# Mutations at a nanobody interface with a DksA/TraR zinc finger protein

A surface that mixes acidic, basic and nonpolar side chains asks a binder to cover hydrophobic patches without burying unpaired charges. The largely helical site studied here was such a surface, on the zinc finger DksA/TraR C4-type domain-containing protein from Candidatus Woykebacteria. The binder was a 113-residue nanobody. All structures and binding outcomes were computational estimates, and none was measured.

Target sequence: MEELKKQLLEEEQDLEKQLAIYKSEDSLLATDQNIANTFEDDVTDAEVHDRIVAIRSELKRRRAEVREALAKIDKGTYGVCDSCGKKIGKDRLAAFPSAEFCFECEQKRK

Starting nanobody: EVQLVESGGGVVQPGGSLRLSCVASRIDVIVNPMAWYRQTPGNQRDWLATIHVGGRTTYADSVKGRFTVSRDNAKNTVYLQMNSLRPEDTALYYCRDPRGGYWGQGTLVTVSS

Co-folded model of the target and the binder:
Amino acid sequence: MEELKKQLLEEEQDLEKQLAIYKSEDSLLATDQNIANTFEDDVTDAEVHDRIVAIRSELKRRRAEVREALAKIDKGTYGVCDSCGKKIGKDRLAAFPSAEFCFECEQKRK
Amino acid sequence: EVQLVESGGGVVQPGGSLRLSCVASRIDVIVNPMAWYRQTPGNQRDWLATIHVGGRTTYADSVKGRFTVSRDNAKNTVYLQMNSLRPEDTALYYCRDPRGGYWGQGTLVTVSS
């Protein structure tokens, strides 16, 4: 438990760093829209921006998953599937400590 | 649907090195964790390593210090660098999306003199 909590705290910090990087890259793209650049595709800047927005959205979801896992540790409910209430397998938690759902429930959500 | 294709397996001598690749389609490795597993005949698949969304890596004790997982986001590819290989590392190696449970078909590594 203590090792998984440490991993989750470190993952939260890593996600914050990633979110800052993608926020900065989007700001750089906005600046470059008014300058001639080496890209010759006139729709490329909008497509890159949309991809950055999508990546940041997914990273925020991953951060929320990590934060919820940390909250569950504090409440004593860590490792319990939020959908069906069954215990999440230990192999799943070793590979993916922030799992909110067991594999069966996660597949239903996709 | 998600597709994961492992490659790079082969026959190496004890103490040797090998690098495996896992090319992912329809799943973005930059925003999903990716993991490596291995399986010997008659046994369950064992977790070896995960590269997490933030880039941090974790390892099973049996491979810590010998194996290194990495990724190339531009190629949507995950790698497993295996050093100081031992006969007990002989197995079918899989990459996996541990979040969604998708498996590749595996690549065979044989460590033999």
């Amino acid at each position: 438990m203590e090792e998984l909590k440490k991993q989750l705290l470190e993952e939260e910090q890593d996600l914050e760093k990633q979110l800052a990087i993608y926020k900065s890259e989007d700001s750089l793209l906005a600046t470059d829209q008014n300058i001639a650049n080496t890209f010759e595709d006139d729709v490329t800047d909008a497509e890159v921006h949309d991809r950055i927005v999508a990546i940041r959205s997914e990273l925020k979801r991953r951060r929320a998953e990590v934060r919820e896992a940390l909250a569950k540790i504090d409440k004593g409910t860590y490792g319990v599937c939020d959908s069906c209430g069954k215990k999440i397998g230990k192999d799943r938690l070793a590979a993916f400590p922030s799992a909110e759902f067991c594999f069966e429930c996660e597949q239903k959500r996709k | 649907e998600v597709q994961l294709v492992e490659s790079g397996g082969g026959v190496v001598q004890p103490g040797g090195s090998l690098r495996l690749s896992c090319v992912a389609s329809r799943i973005d490795v930059i925003v999903n964790p990716m993991a490596w597993y291995r399986q010997t005949p008659g046994n369950q698949r064992d977790w070896l390593a995960t590269i997490h969304v933030g880039g941090r890596t974790t390892y099973a004790d049996s491979v810590k210090g010998r194996f290194t997982v990495s990724r190339d986001n531009a190629k949507n590819t995950v790698y497993l660098q295996m050093n100081s290989l031992r006969p007990e590392d002989t197995a079918l190696y899989y990459c996996r999306d541990p979040r969604g449970g998708y498996w590749g078909q595996g690549t065979l590594v044989t460590v033999s003199s």

Residues are numbered sequentially along each chain, not by an antibody scheme, and belong to the binder unless labelled as the target's. A script made each candidate by mutating the parent sequence, the best design at that point.

## CDR2 and the neighbouring loops

T50→I + R56→K + R96→T rendered the binder far less potent in predicted binding. In CDR2 of the parent sequence, T50 hydrogen-bonded to the backbone of target A95 and R56 formed salt bridges with target E10 and D14, while R96 in CDR3 lay against target F103. Isoleucine cannot supply that hydrogen bond, but the candidate could not be placed reliably and the three effects were not separable.

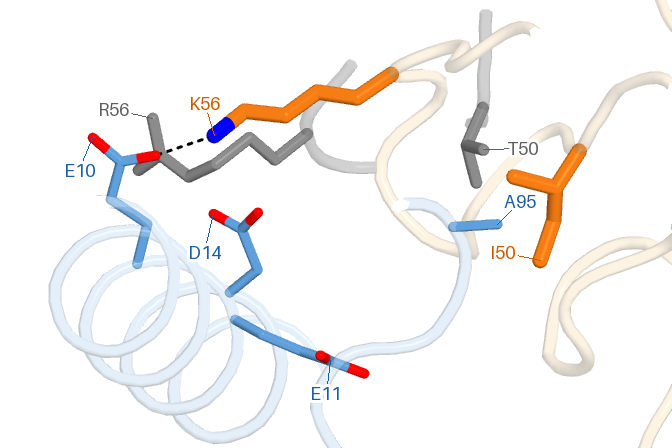
R56→K and T50→I are shown near target E10, E11, D14 and A95, with old side chains gray, new ones orange and target residues blue. Throughout, dashed lines are the polar contacts of just the one model drawn; the discussion ignores those that don't recur across predictions.

The V31→L + V53→F + P98→K form was predicted to grip the target far less tightly. V31 in CDR1 had rested on target I55, E58 and L59, V53 in CDR2 on target L15 and R62, and P98 in CDR3 on target F96. No dependable complex emerged, possibly because larger side chains crowded these contacts.

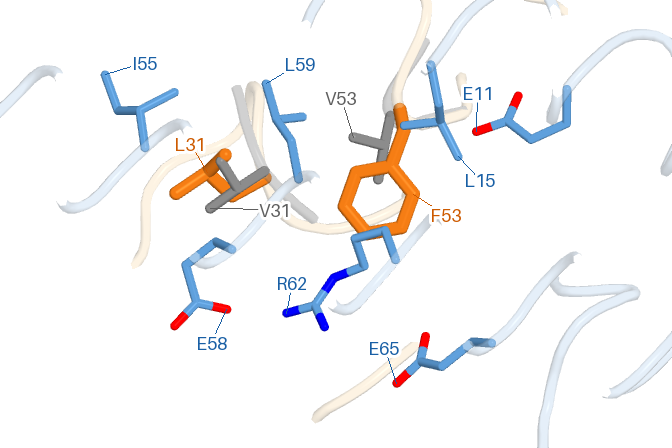
V53→F and V31→L are overlaid on the earlier pose, near target L15, I55, L59 and R62.

With P33→K, the complex was expected to form far less readily. This CDR1 proline had sat against target F96, and the lysine variant had no well-defined placement. A flexible, charged chain was probably a poor substitute for a compact ring beside an aromatic surface.

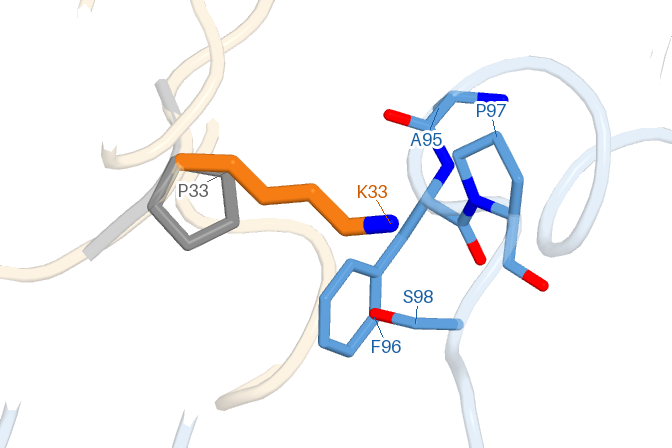
P33→K is overlaid on the earlier pose, near target A95, F96 and P97.

H52→F gave a predicted affinity gain. The CDR2 histidine had packed against target P97, whereas phenylalanine also reached target E11, suggesting that the larger, nonpolar ring filled this space better. R56 gained a hydrogen bond to the backbone of target Q7, although V53 lost its packing with target R62. This candidate became the parent sequence.

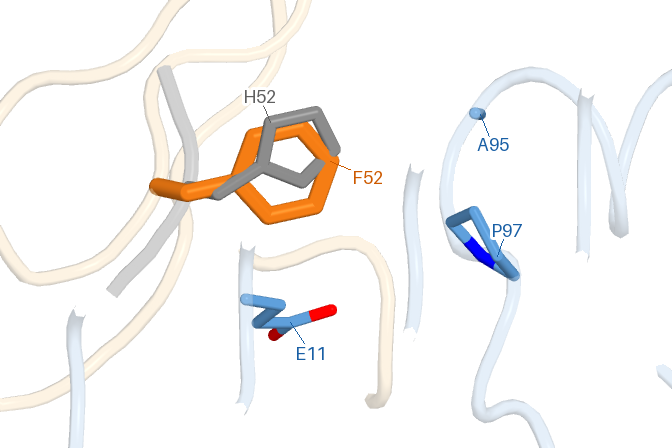
H52→F is shown with target E11, A95 and P97.

The T50→S + R99→T + G100→F variant was a worse predicted binder than the parent sequence. Serine kept the bond to target A95. In CDR3, T99 replaced a like-charge approach to target R62 with a hydrogen bond, and F100 lay against target E106 and K110, where glycine had made little contact. R56 lost its bond to target Q7, but the contacts did not clearly explain the decline.

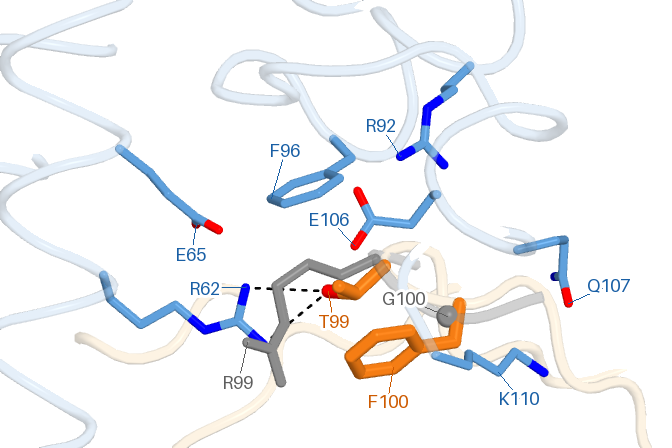
R99→T and G100→F are shown with target R62, F96, E106 and K110.

V53→L made the binder far less potent in the model. Valine had contacted target L15, while leucine met target Q18 and L59 instead. The longer side chain apparently fitted poorly where valine had sat. Elsewhere, R99 gained a salt bridge with target E58 but approached the like charge of target R61.

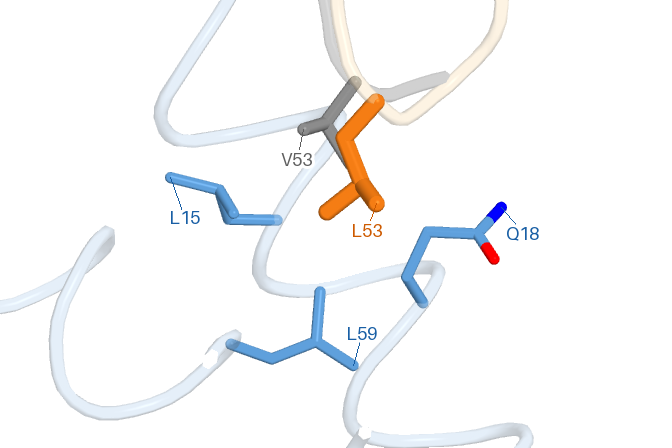
V53→L is shown with target L15, Q18 and L59.

The F52→H + V53→I + G100→Q form had a weaker computed grip. The restored histidine only grazed target E11 and P97, I53 contacted target L15 and R62, and Q100 hardly reached the target. N32 in CDR1 also lost its hydrogen bond to target R62. The decline agreed with the earlier benefit of F52, though the other mutations may have contributed.

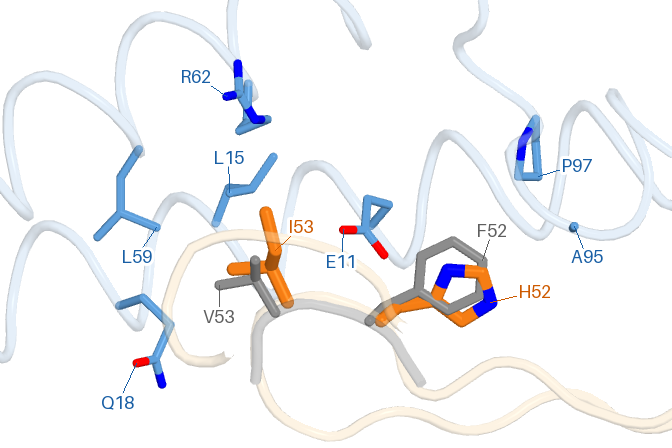
V53→I and F52→H are shown with target E11, L15, R62 and P97.

## The CDR3 edge and the polar contacts

After G100→T, the complex was predicted to form about as readily. Glycine had skimmed target E106, and threonine only brushed target E106 and K110, consistent with a peripheral position. A new backbone hydrogen bond from G101 to target K110 brought no evident benefit, and the mutation was not kept.

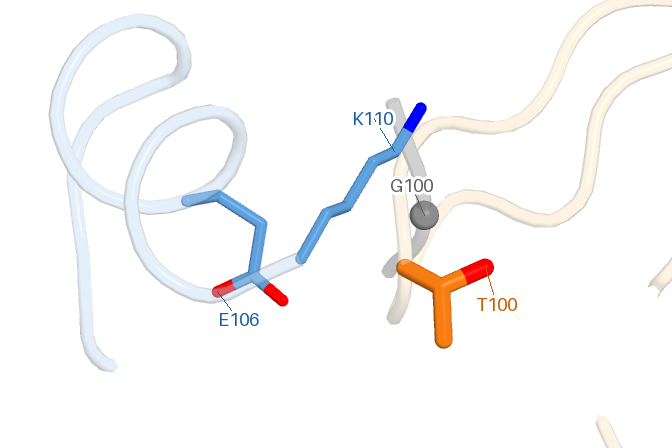
G100→T is shown with target E106 and K110.

N32→W + F52→H + G54→S produced a large loss of predicted affinity. W32 exchanged the hydrogen bond to target R62 for packing against target R62 and F96, H52 gave up the phenylalanine's packing, and S54 in CDR2 bonded to target D14. The binder shifted, and V31 left target I55. The new contacts may have come at the expense of the original fit, but no single mutation could be blamed.

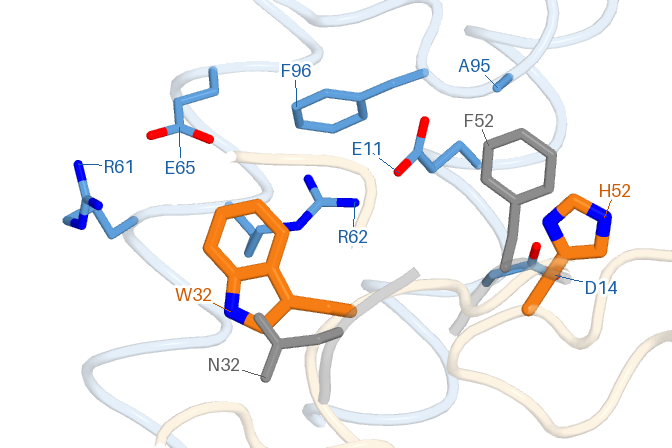
N32→W and F52→H are shown with target E11, D14, R62 and F96.

The G100→R variant was modelled as about as good a binder as the parent sequence, which was retained. Like threonine, arginine made only glancing contact with target E106 and K110, forming no salt bridge. N32 lost its bond to target R62 without an apparent net cost.

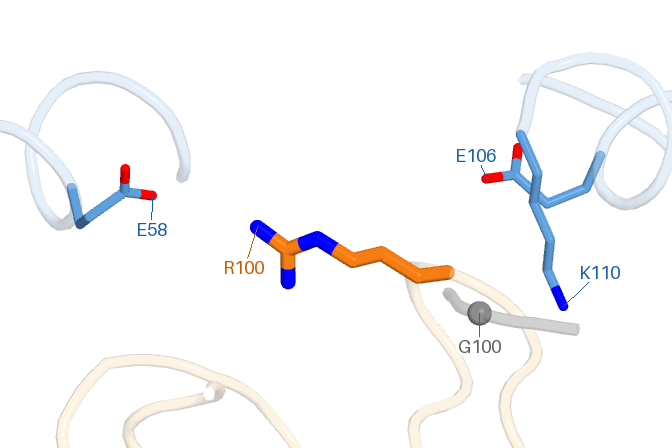
G100→R is shown with target E58, E106 and K110.

D28→R + G54→I + R56→Y left the binder with far lower predicted potency. D28 in CDR1 had paired with target R51, R56 had paired with target E10 and D14, and G54 had lightly touched target Q18. The candidate could not be positioned with confidence. Lost charge pairing was a plausible cause, as was added bulk at position 54.

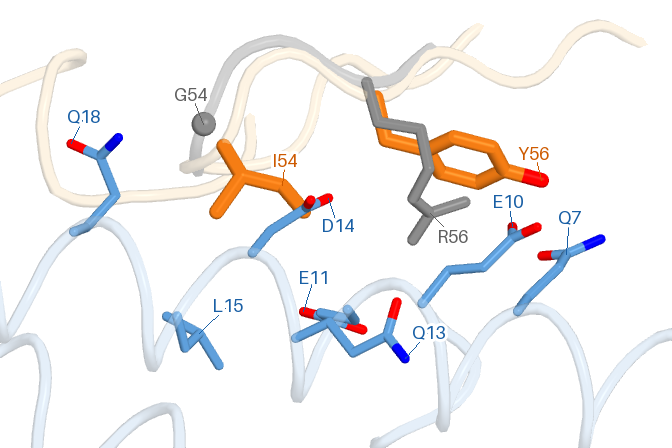
R56→Y and G54→I are overlaid on the earlier pose, near target Q7, E10, D14 and Q18.

The T58→S form was computed to hold the target less tightly. This CDR2 threonine had brushed target Q7 and A94, and serine kept only the former contact. R56 lost its bond to the backbone of target Q7, while V53 regained packing with target R62. The threonine methyl group may have helped position the loop.

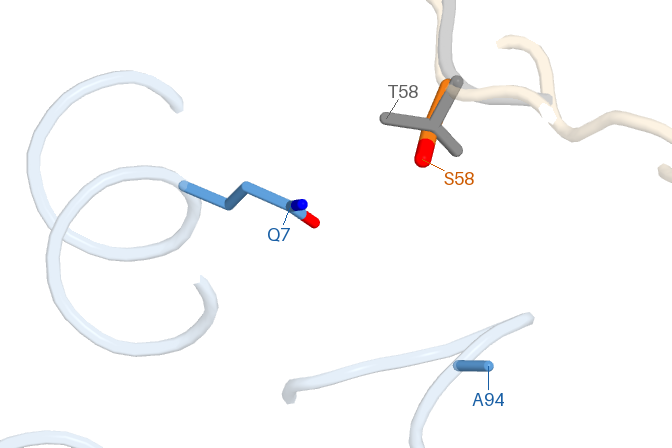
T58→S is shown with target Q7 and A94.

With R99→Q, the complex was expected to form about as readily. Glutamine stayed against target F96 and hydrogen-bonded to target R62 and E65, removing a close approach of two positive charges. This seemingly better pairing gave no clear advantage, so R99 remained.

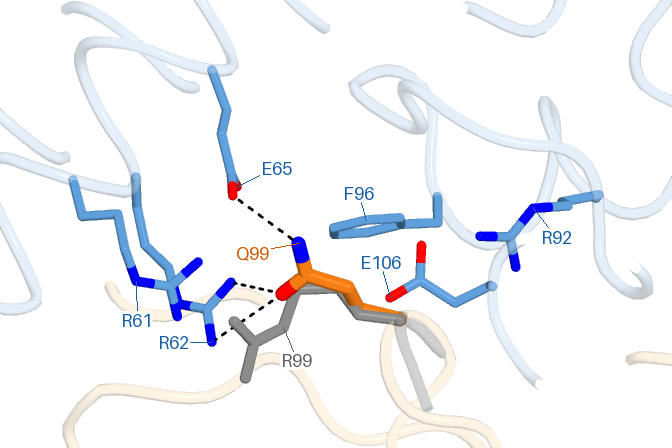
R99→Q is shown with target R62, E65 and F96.

## Packing around CDR1 and CDR2

V31→F caused a large predicted affinity loss. Valine had contacted target I55, E58 and L59. Phenylalanine kept the first two and made a backbone hydrogen bond to target R62, but lost target L59, suggesting that the ring was too bulky to settle against the helix.

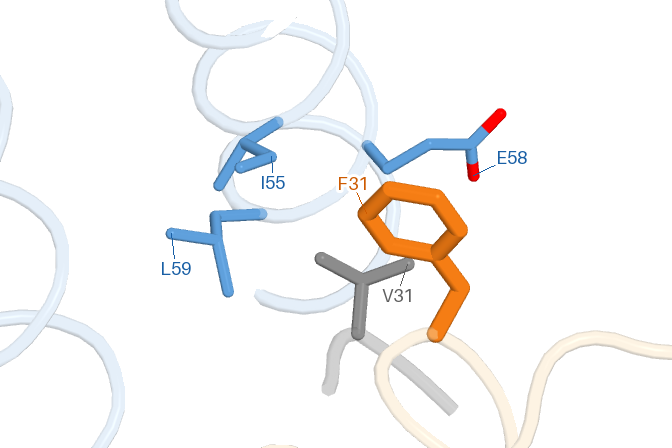
V31→F is shown with target I55, E58 and L59.

The T50→L variant was a far worse predicted binder than the parent sequence. Leucine removed the hydroxyl that bonded to the backbone of target A95, and no reliable binding geometry was found. Together with the earlier isoleucine and serine candidates, this suggested that placement depended on a small hydrogen-bonding residue here.

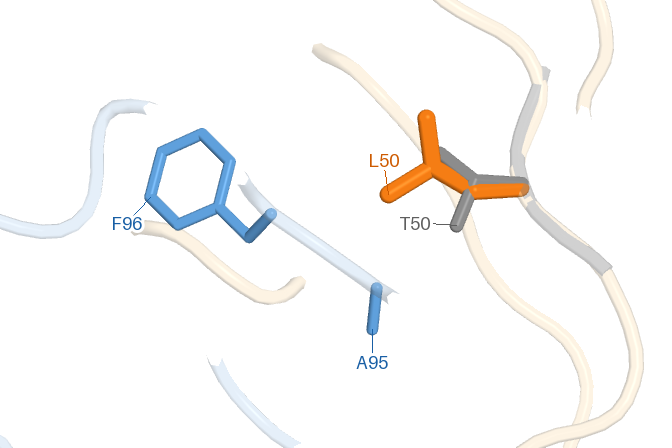
T50→L is overlaid on the earlier pose, near target A95 and F96.

V29→I + I30→V + T57→A rendered the binder more potent in predicted binding. In CDR1, I30 had only skimmed target Y22 and R51, whereas V30 packed against target Y22 and I55. P33 also gained contact with target R62. Positions 29 in CDR1 and 57 in CDR2 had no consistent target contact before or after. Better seating of the shorter V30 was a plausible explanation, but it was not tested alone. All three mutations entered the parent sequence.

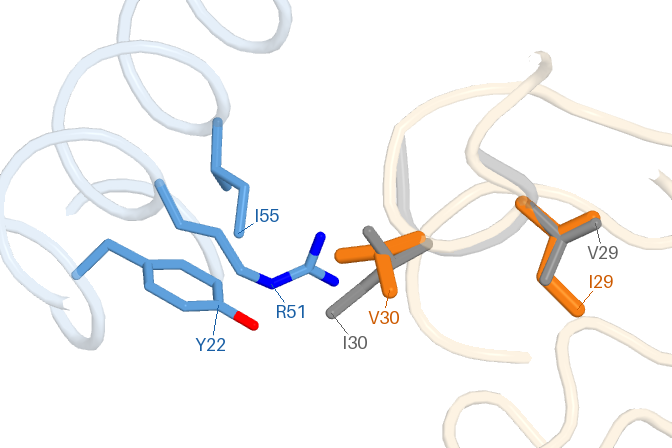
I30→V and V29→I are shown with target Y22, R51 and I55.

The V31→S + V53→N + P98→Q form was predicted to grip far less tightly. Polar side chains replaced nonpolar ones that had covered target I55 and L59, target L15, and target F96, respectively. The model gave no trustworthy arrangement, probably reflecting lost hydrophobic packing in one or more of the loops.

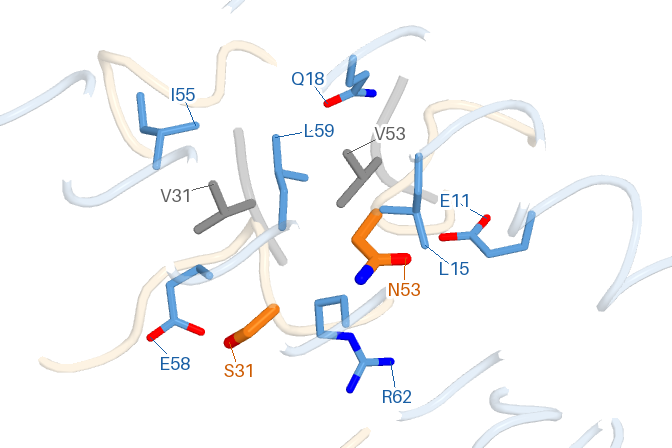
V53→N and V31→S are shown with target L15, Q18, I55 and L59.

After V30→L, the modelled complex formed about as readily. Leucine preserved the packing with target Y22 and I55, so shortness alone did not seem essential at this position. R99 traded packing with target R62 for a backbone hydrogen bond to target R92. V30 was retained.

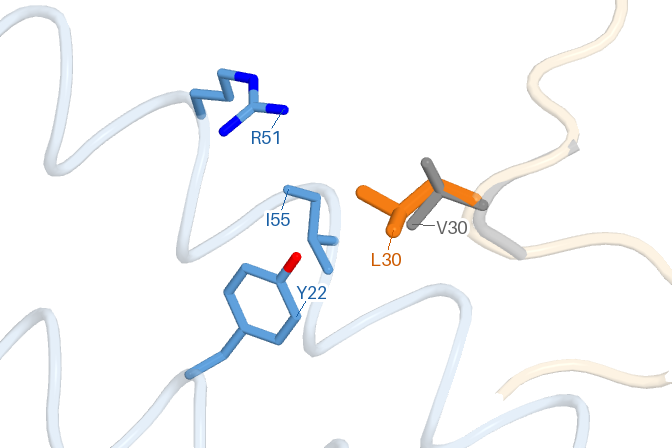
V30→L is shown with target Y22, R51 and I55.

G54→P led to a large drop in predicted affinity. Glycine had scarcely met target Q18, while proline pressed against target Q18 and Y22. The binder shifted, separating D28 from target R51 and V31 from target E58 and L59, and bringing D46 near the like-charged target D91. Proline's bulk or restricted backbone probably forced this rearrangement.

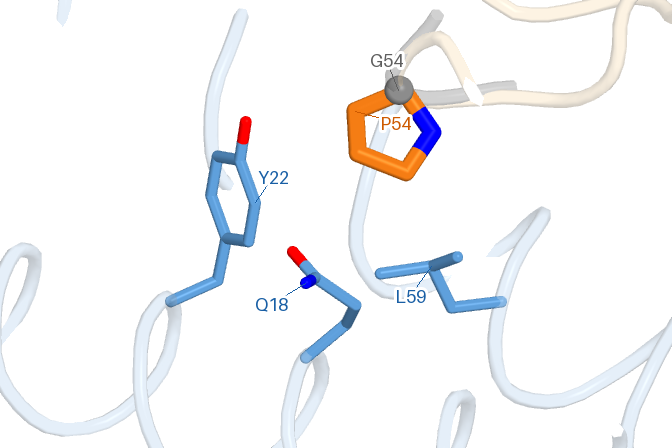
G54→P is shown near target Q18, Y22 and L59, with the old binder overlaid on the new pose.

## The interface as a whole

The best design carried V29→I + I30→V + H52→F + T57→A and was predicted to bind far better than the starting nanobody.

Final sequence: EVQLVESGGGVVQPGGSLRLSCVASRIDIVVNPMAWYRQTPGNQRDWLATIFVGGRATYADSVKGRFTVSRDNAKNTVYLQMNSLRPEDTALYYCRDPRGGYWGQGTLVTVSS

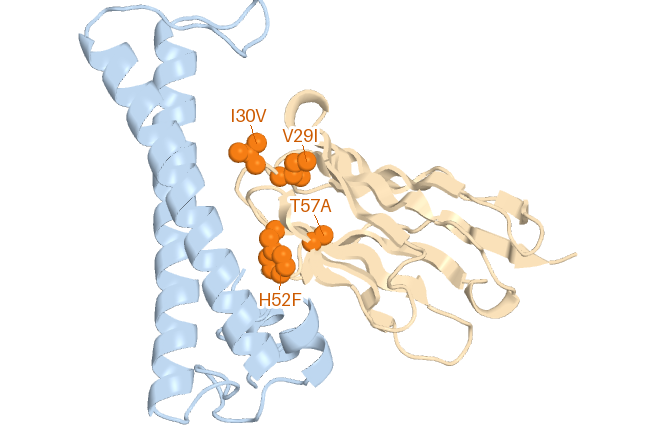
The final complex is shown with the target pale blue, the binder pale orange and side chains that differ from the start as orange spheres.

The predictions favored compact nonpolar side chains over the target's hydrophobic patches: V31 on target I55 and L59, V53 on target L15, and P33 on target F96. They preferred phenylalanine to histidine at position 52, against target E11 and P97, and accepted either valine or leucine at position 30. P98 on target F96 and framework W47 on target A94 and A95 extended this packing, although P98 was never mutated alone and W47 was never varied.

Among polar contacts, the predictions favored T50 bonded to the target backbone and threonine over serine at position 58. The best design also kept N32 bonded to target R62, D28 paired with target R51, and R56 paired with target E10 and D14, though their separate contributions were not isolated. Positions 99 and 100 tolerated the single polar or charged mutations tried, without clear gain.

The predictions argued against extra bulk at positions 31 and 53, lysine at 33, a large nonpolar residue at 50 and proline at 54. New contacts did not compensate when the binder shifted away from its established fit.